# A minibinder for an archaeal Roadblock/LAMTOR2 domain

A glutamate stands out on this target, an archaeal Roadblock/LAMTOR2 domain-containing protein. It projects from a helix and accepts hydrogen bonds from the start of the binder's first helix. Beside it lie a largely nonpolar surface and an exposed strand edge, which the 64-residue starting binder also covers. All structures here, and every gain, loss or tie, are computational estimates rather than measurements.

Target sequence: MQPTPQGSVDQLVELLREMQANNAEITAGSIVSVQGLPIASQLPRTSNEGIVSAMAAALLSVSMRACEELQRGTMRRLIVEGDAGVFVCQYAGEHAILTILATAEAKMGMLHLDMAKACKNIEKILG

Starting binder: SETFAEKVVELAKKYGFTIEFTGEDGTPSATIVLRKKKDGSGNLKKLFEALEELADEDLKELLS

That glutamate is the target's E69. The binder's second strand pairs with the target's strand from R77 to E81, while its helices cover target residues including M55, V62 and A66. Each round swaps one or two binder residues in the reference, meaning the best design so far.

## The second helix and first strand

Round 1 makes the swap A55E in the binder's second helix, and it is predicted to be harmless. The alanine only grazes the target's V62, whereas the longer glutamate rests against it and hydrogen-bonds to the target's S61. Binder G23 also gains a backbone hydrogen bond to the target's R72. These additions bring no clear advantage, and the starting design remains the reference.

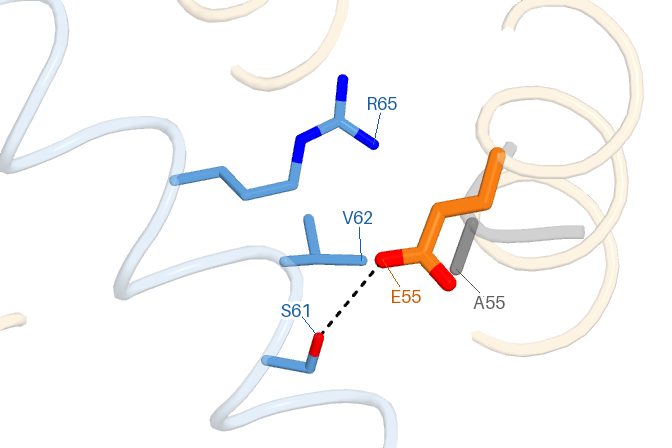
The A55E swap near target S61, V62 and R65, with the old side chain in gray, the new one in orange and target residues in blue. Here and below, any dashes link polar atoms that lie close in one sampled model; a bond that most other predictions lack is treated as absent in the text.

With F17M, in the binder's first strand, predicted binding is weaker in round 2. The phenylalanine makes only slight contact with the target's V80, yet with methionine the model cannot place the binder reliably. So small a contact hardly explains this, and the ring may instead support the binder's own fold. The swap is dropped.

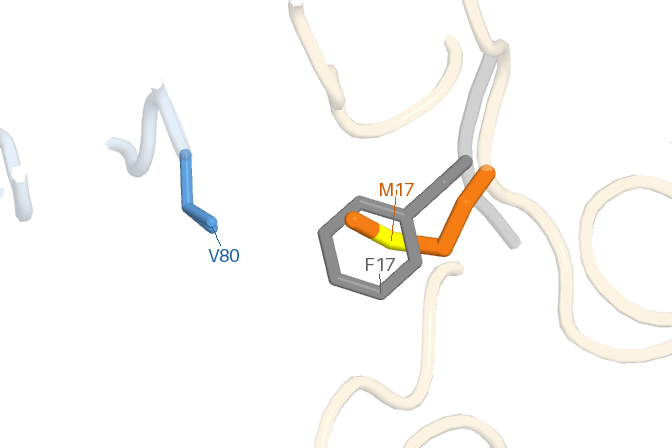
The F17M swap beside target V80.

Round 3 tries F17Y at the same position and leaves predicted binding about the same. Tyrosine brushes the target's V80 and E81, while binder V8 loses its contact with the target's V62. Taken with the methionine result, this suggests that an aromatic ring matters here and an added hydroxyl does not. The reference keeps phenylalanine.

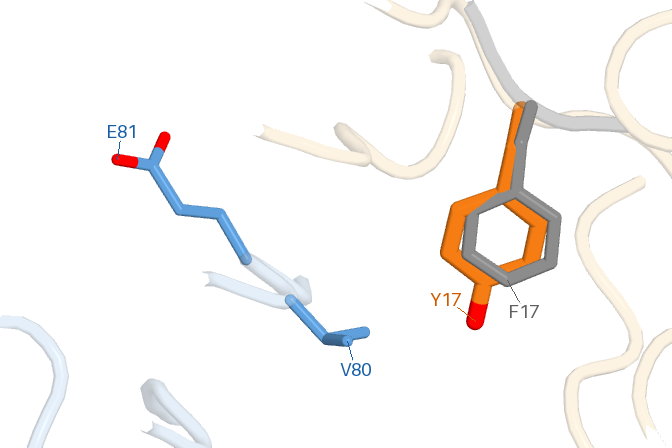
The F17Y swap with target V80 and E81.

## The connecting loop and the strand edge

In round 4, E24K, in the loop between the binder's strands, is expected to enhance affinity greatly. The glutamate has no lasting contact with the target, but the lysine forms a main-chain hydrogen bond with the target's R72. Binder D25 now lies against target Q71, and binder T27 and S29 bond to target T74, backbone to backbone. Binder A5, V8 and F21 give up contacts with target E69, V62 and R72, respectively.

Because the new hydrogen bonds use the backbone, the likely explanation is a loop that settles into a better-matched shape, rather than any pairing of the lysine's charge. This design becomes the reference.

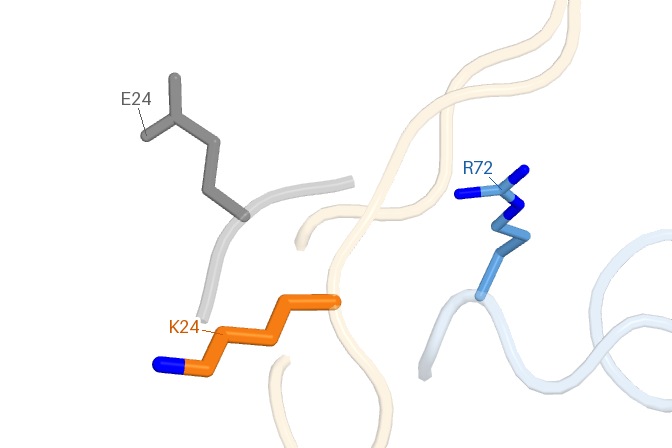
The E24K swap next to target R72.

Round 5 shortens a side chain in the binder's second strand with I32V, which is predicted to improve binding. Isoleucine contacts the target's S63, C67, M75 and L78. Valine keeps all but C67, along with the backbone hydrogen bonds to target R77 and I79. Both residues are beta-branched and suit a strand, so the smaller one may simply fit this space more comfortably. I32V is carried forward.

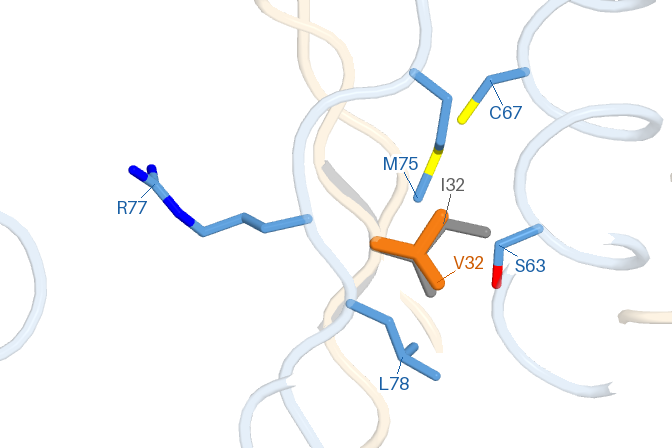
The I32V swap among target S63, C67, M75, R77 and L78.

The loop swap P28K, in round 6, is predicted to be harmless. Proline lightly touches the target's T74 and R76, and lysine sits more firmly against T74. The loop apparently does not depend on proline's rigidity, but lysine offers no clear gain and is not kept.

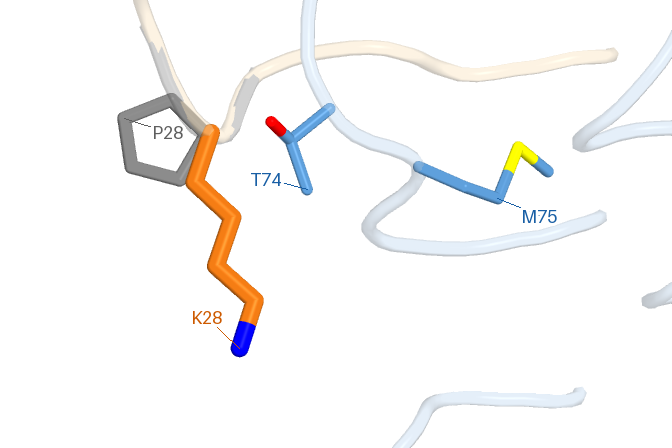
The P28K swap near target T74 and M75.

Round 7 combines G26M in the loop with T31S in the second strand, and the pair is predicted to be very harmful. Glycine skims the target's G73, while methionine finds no stable partner. Threonine leans on the target's R77, while serine only grazes R77 and I79. The contacts of binder K24 with target R72 and binder D25 with target Q71 disappear, as does that of binder F4 with target A66, although binder F21 gains contacts with target C67 and R72.

Glycine may permit a turn that methionine resists, and serine favors strands less than threonine does. Either could be responsible, and both swaps are discarded.

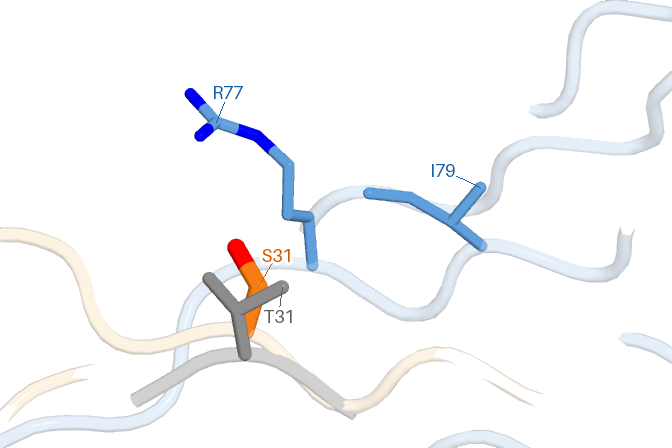
The T31S swap facing target R77 and I79.

Round 8 makes K37R, just past the binder's second strand, with no appreciable change in expected affinity. Neither side chain makes steady contact with the target, and the charge is conserved. The reference stands.

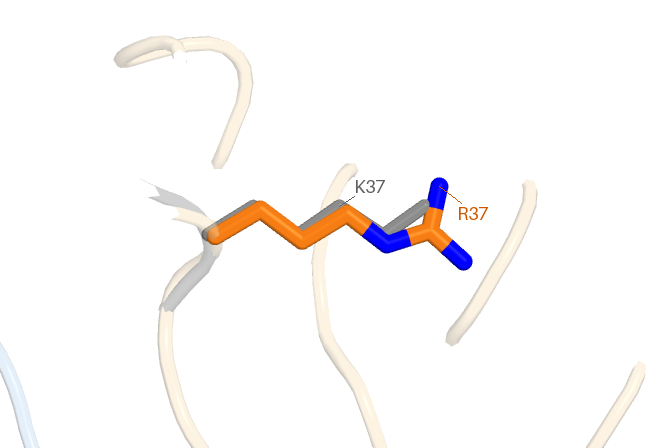
The K37R swap, with no target residue close enough to be drawn.

For D25N, back in the connecting loop, round 9 finds predicted binding essentially unchanged. Asparagine rests against the target's Q71 just as aspartate does, which suggests that the negative charge is dispensable. Aspartate stays.

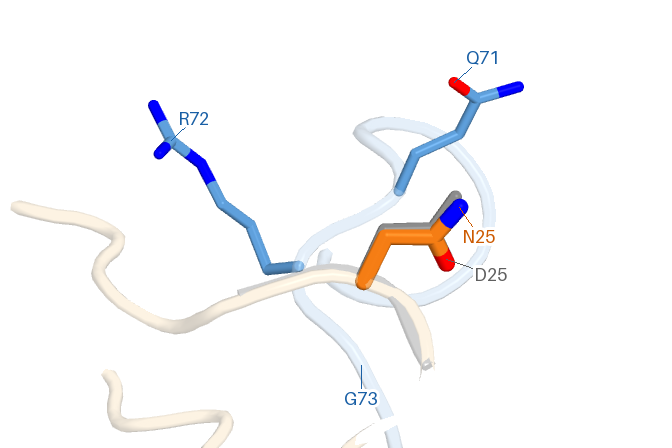
The D25N swap beside target Q71, R72 and G73.

Round 10 puts V32P into the second strand, and the design is far less likely to bind, by the model. Valine sits against the target's S63, M75 and L78 and bonds through its backbone to R77 and I79. With proline, no dependable bound arrangement emerges. Unlike valine and isoleucine, proline has no backbone NH to donate and fits poorly within a sheet, so it probably disrupts the pairing. The reference keeps valine.

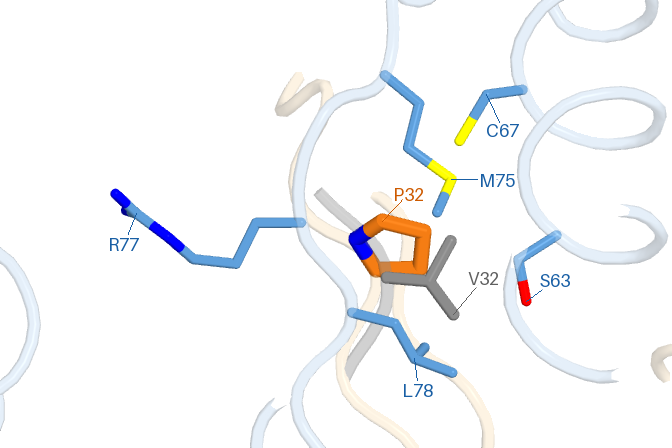
The V32P swap with target S63, C67, M75, R77 and L78.

## The helical face

In round 11, T3N, just ahead of the binder's first helix, is predicted to be harmless. Threonine touches and hydrogen-bonds to the target's E69, whereas asparagine scarcely reaches it. The backbone bonds from binder F4 and A5 may be enough to hold that glutamate. The swap is not adopted.

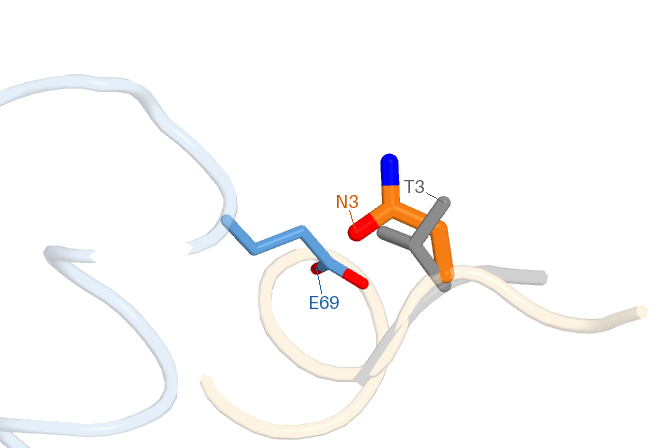
The T3N swap next to target E69.

F4R, in the first helix, is expected to reduce affinity in round 12. Phenylalanine covers the target's V62, R65 and A66. Arginine keeps the latter two and the backbone bond to target E69, but it leaves V62 and brings a positive charge close to R65. Binder T3, L51 and D58 also lose contacts with target E69, V62 and R65, respectively, and new contacts elsewhere do not compensate. Lost nonpolar cover and charge repulsion probably both contribute, and phenylalanine stays.

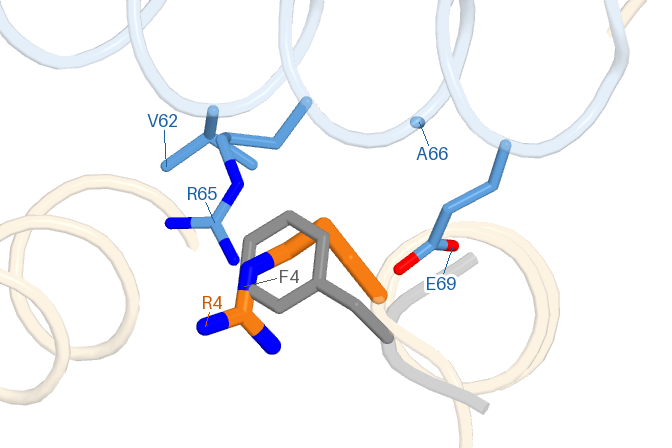
The F4R swap among target V62, R65, A66 and E69.

Round 13 pairs F48A and L62R in the second helix, and together they are predicted to be helpful. Phenylalanine spans the target's A54, M55, A58 and L59, while alanine touches only M55 and L59. Binder L44 now reaches target L59 too. At binder position 62, a leucine with no steady contact gives way to an arginine near the target's R65, a like-charge approach that would normally be unfavorable.

Removing the ring may let the helix seat better, but neither swap is tested alone, so neither can take the credit. Both enter the reference.

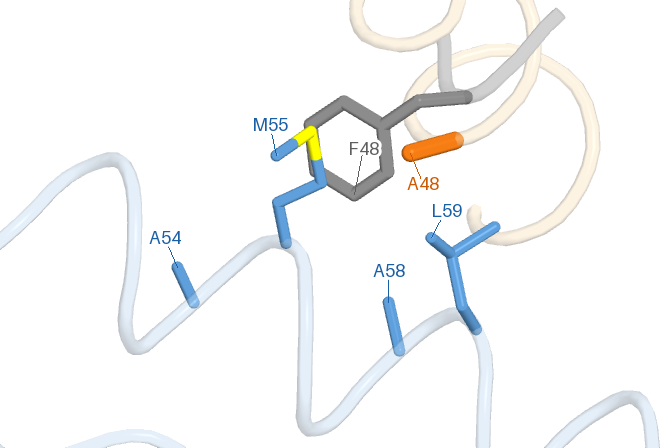
The F48A swap over target A54, M55, A58 and L59.

## Across the helices and strands

Round 14 combines F4V in the first helix with K36N at the end of the second strand, and this is predicted to impair binding. Valine touches the target's R65 and E69 and keeps the backbone bond to E69, but no longer covers V62 or A66. Asparagine retains lysine's backbone bond to target E81 while losing the contact with G82 and the salt bridge to D83. Binder L54 gains a contact with target V62, and binder L44 and A48 both lose target L59.

As with F4R, position 4 withdraws from V62, which is consistent with the ring being useful, though K36N may share the blame. Neither swap is kept.

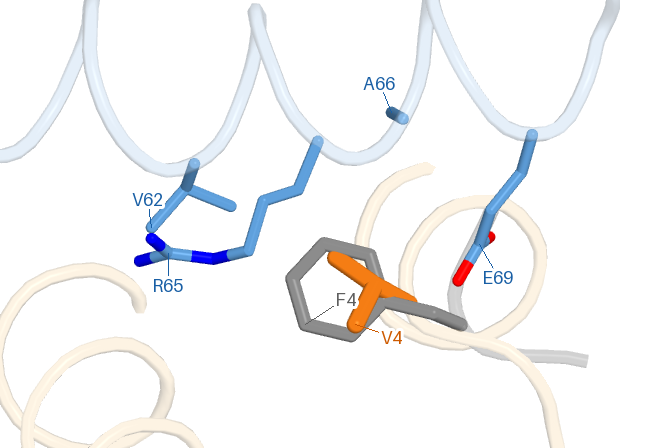
The F4V swap with target V62, R65, A66 and E69.

With T22K in the first strand and V33I in the second, round 15 leaves predicted binding about level. Lysine, like threonine, only brushes the target's R72. Isoleucine lies against the target's I79 and E81 as valine does. The reference is unchanged.

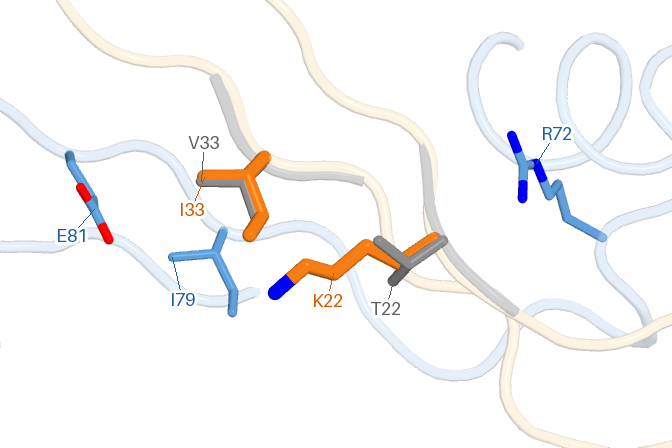
The V33I and T22K swaps with target R72, I79 and E81.

Round 16 brings back P28K together with K36P, and the combination is predicted to be harmless. The new lysine again rests on the target's T74. Proline at position 36 keeps the contact with target G82 but loses both the backbone bond to E81 and the salt bridge to D83. The end of the strand thus seems more forgiving than its middle, and losing that salt bridge is unlikely to explain round 14 by itself. Neither swap is carried forward.

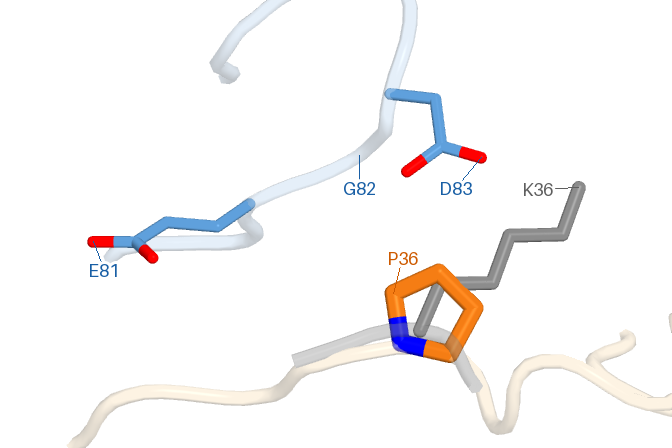
The K36P swap beside target E81, G82 and D83.

Tested alone in round 17, V33I has no clear effect on expected affinity. Contacts with the target's I79 and E81 persist, so the extra carbon appears to fit without adding anything. Valine remains.

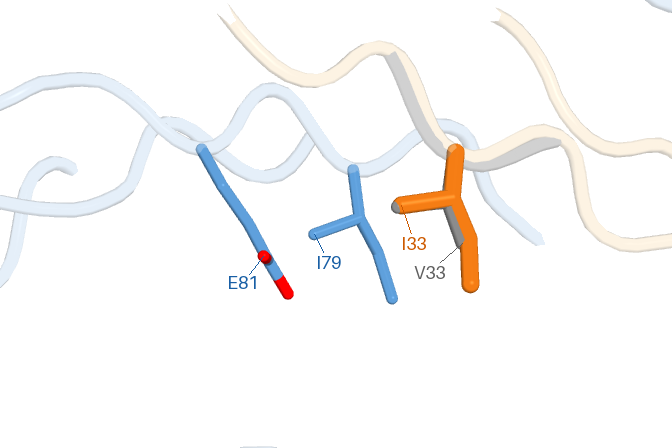
The V33I swap against target I79 and E81.

Round 18 makes L44Y in the second helix, and predicted binding is weaker. Leucine bridges the target's M55, L59 and V80, whereas tyrosine reaches only V80. Binder L34, K36 and A48 also lose contacts with target L78, G82 and L59, respectively. The larger, rigid ring with its polar tip probably fits this nonpolar patch poorly and displaces its neighbors. Leucine stays.

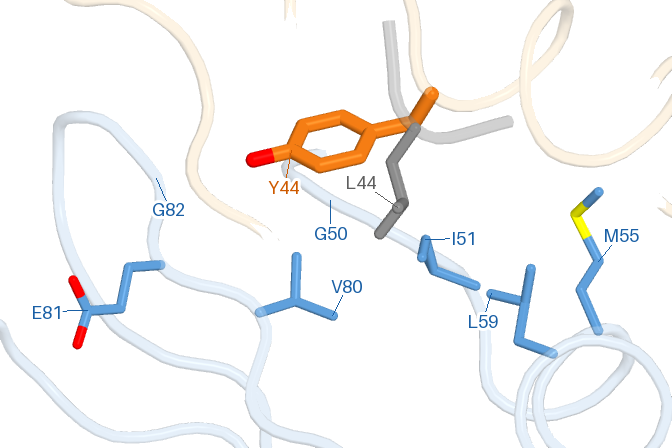
The L44Y swap amid target I51, M55, L59, V80, E81 and G82.

## The whole interface

The best design is the reference from round 13, carrying E24K, I32V, F48A and L62R. Its predicted binding is much stronger than that of the starting design, and its interface is modelled with confidence.

Final binder: SETFAEKVVELAKKYGFTIEFTGKDGTPSATVVLRKKKDGSGNLKKLAEALEELADEDLKERLS

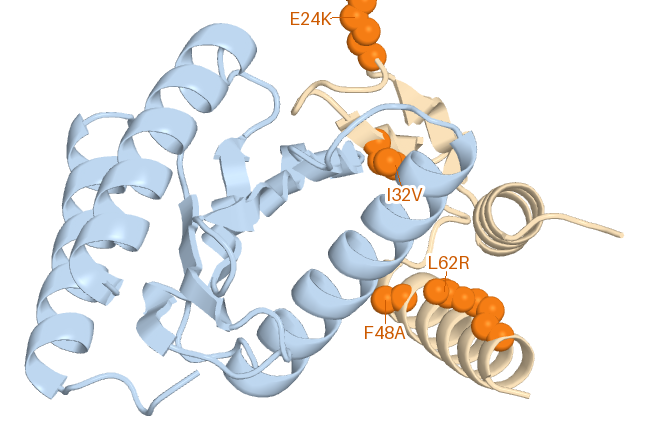
The final complex, with the target in pale blue, the binder in pale orange and the side chains that differ from the start as orange spheres.

The predictions favor a binder that pairs a strand with the target's R77 to E81 and continues the backbone bonding onto target R72 and T74. Binder position 32 does best with valine among the residues tried, and position 33 accepts valine or isoleucine. In the loop, lysine is preferred to glutamate at position 24, and G26 and T31 are best kept, since replacing them together is predicted to be very costly.

On the helical face, the model favors phenylalanine at binder position 4 over target V62 and A66, with the nearby backbone bonded to target E69. It prefers leucine at position 44 against target M55, L59 and V80, and alanine at 48 in combination with arginine at 62. Position 17 appears to need an aromatic ring, while positions 3, 22, 25, 28, 37 and 55 tolerate the polar or charged replacements tried. The predictions argue against proline in the middle of the paired strand, arginine at position 4 and tyrosine at position 44.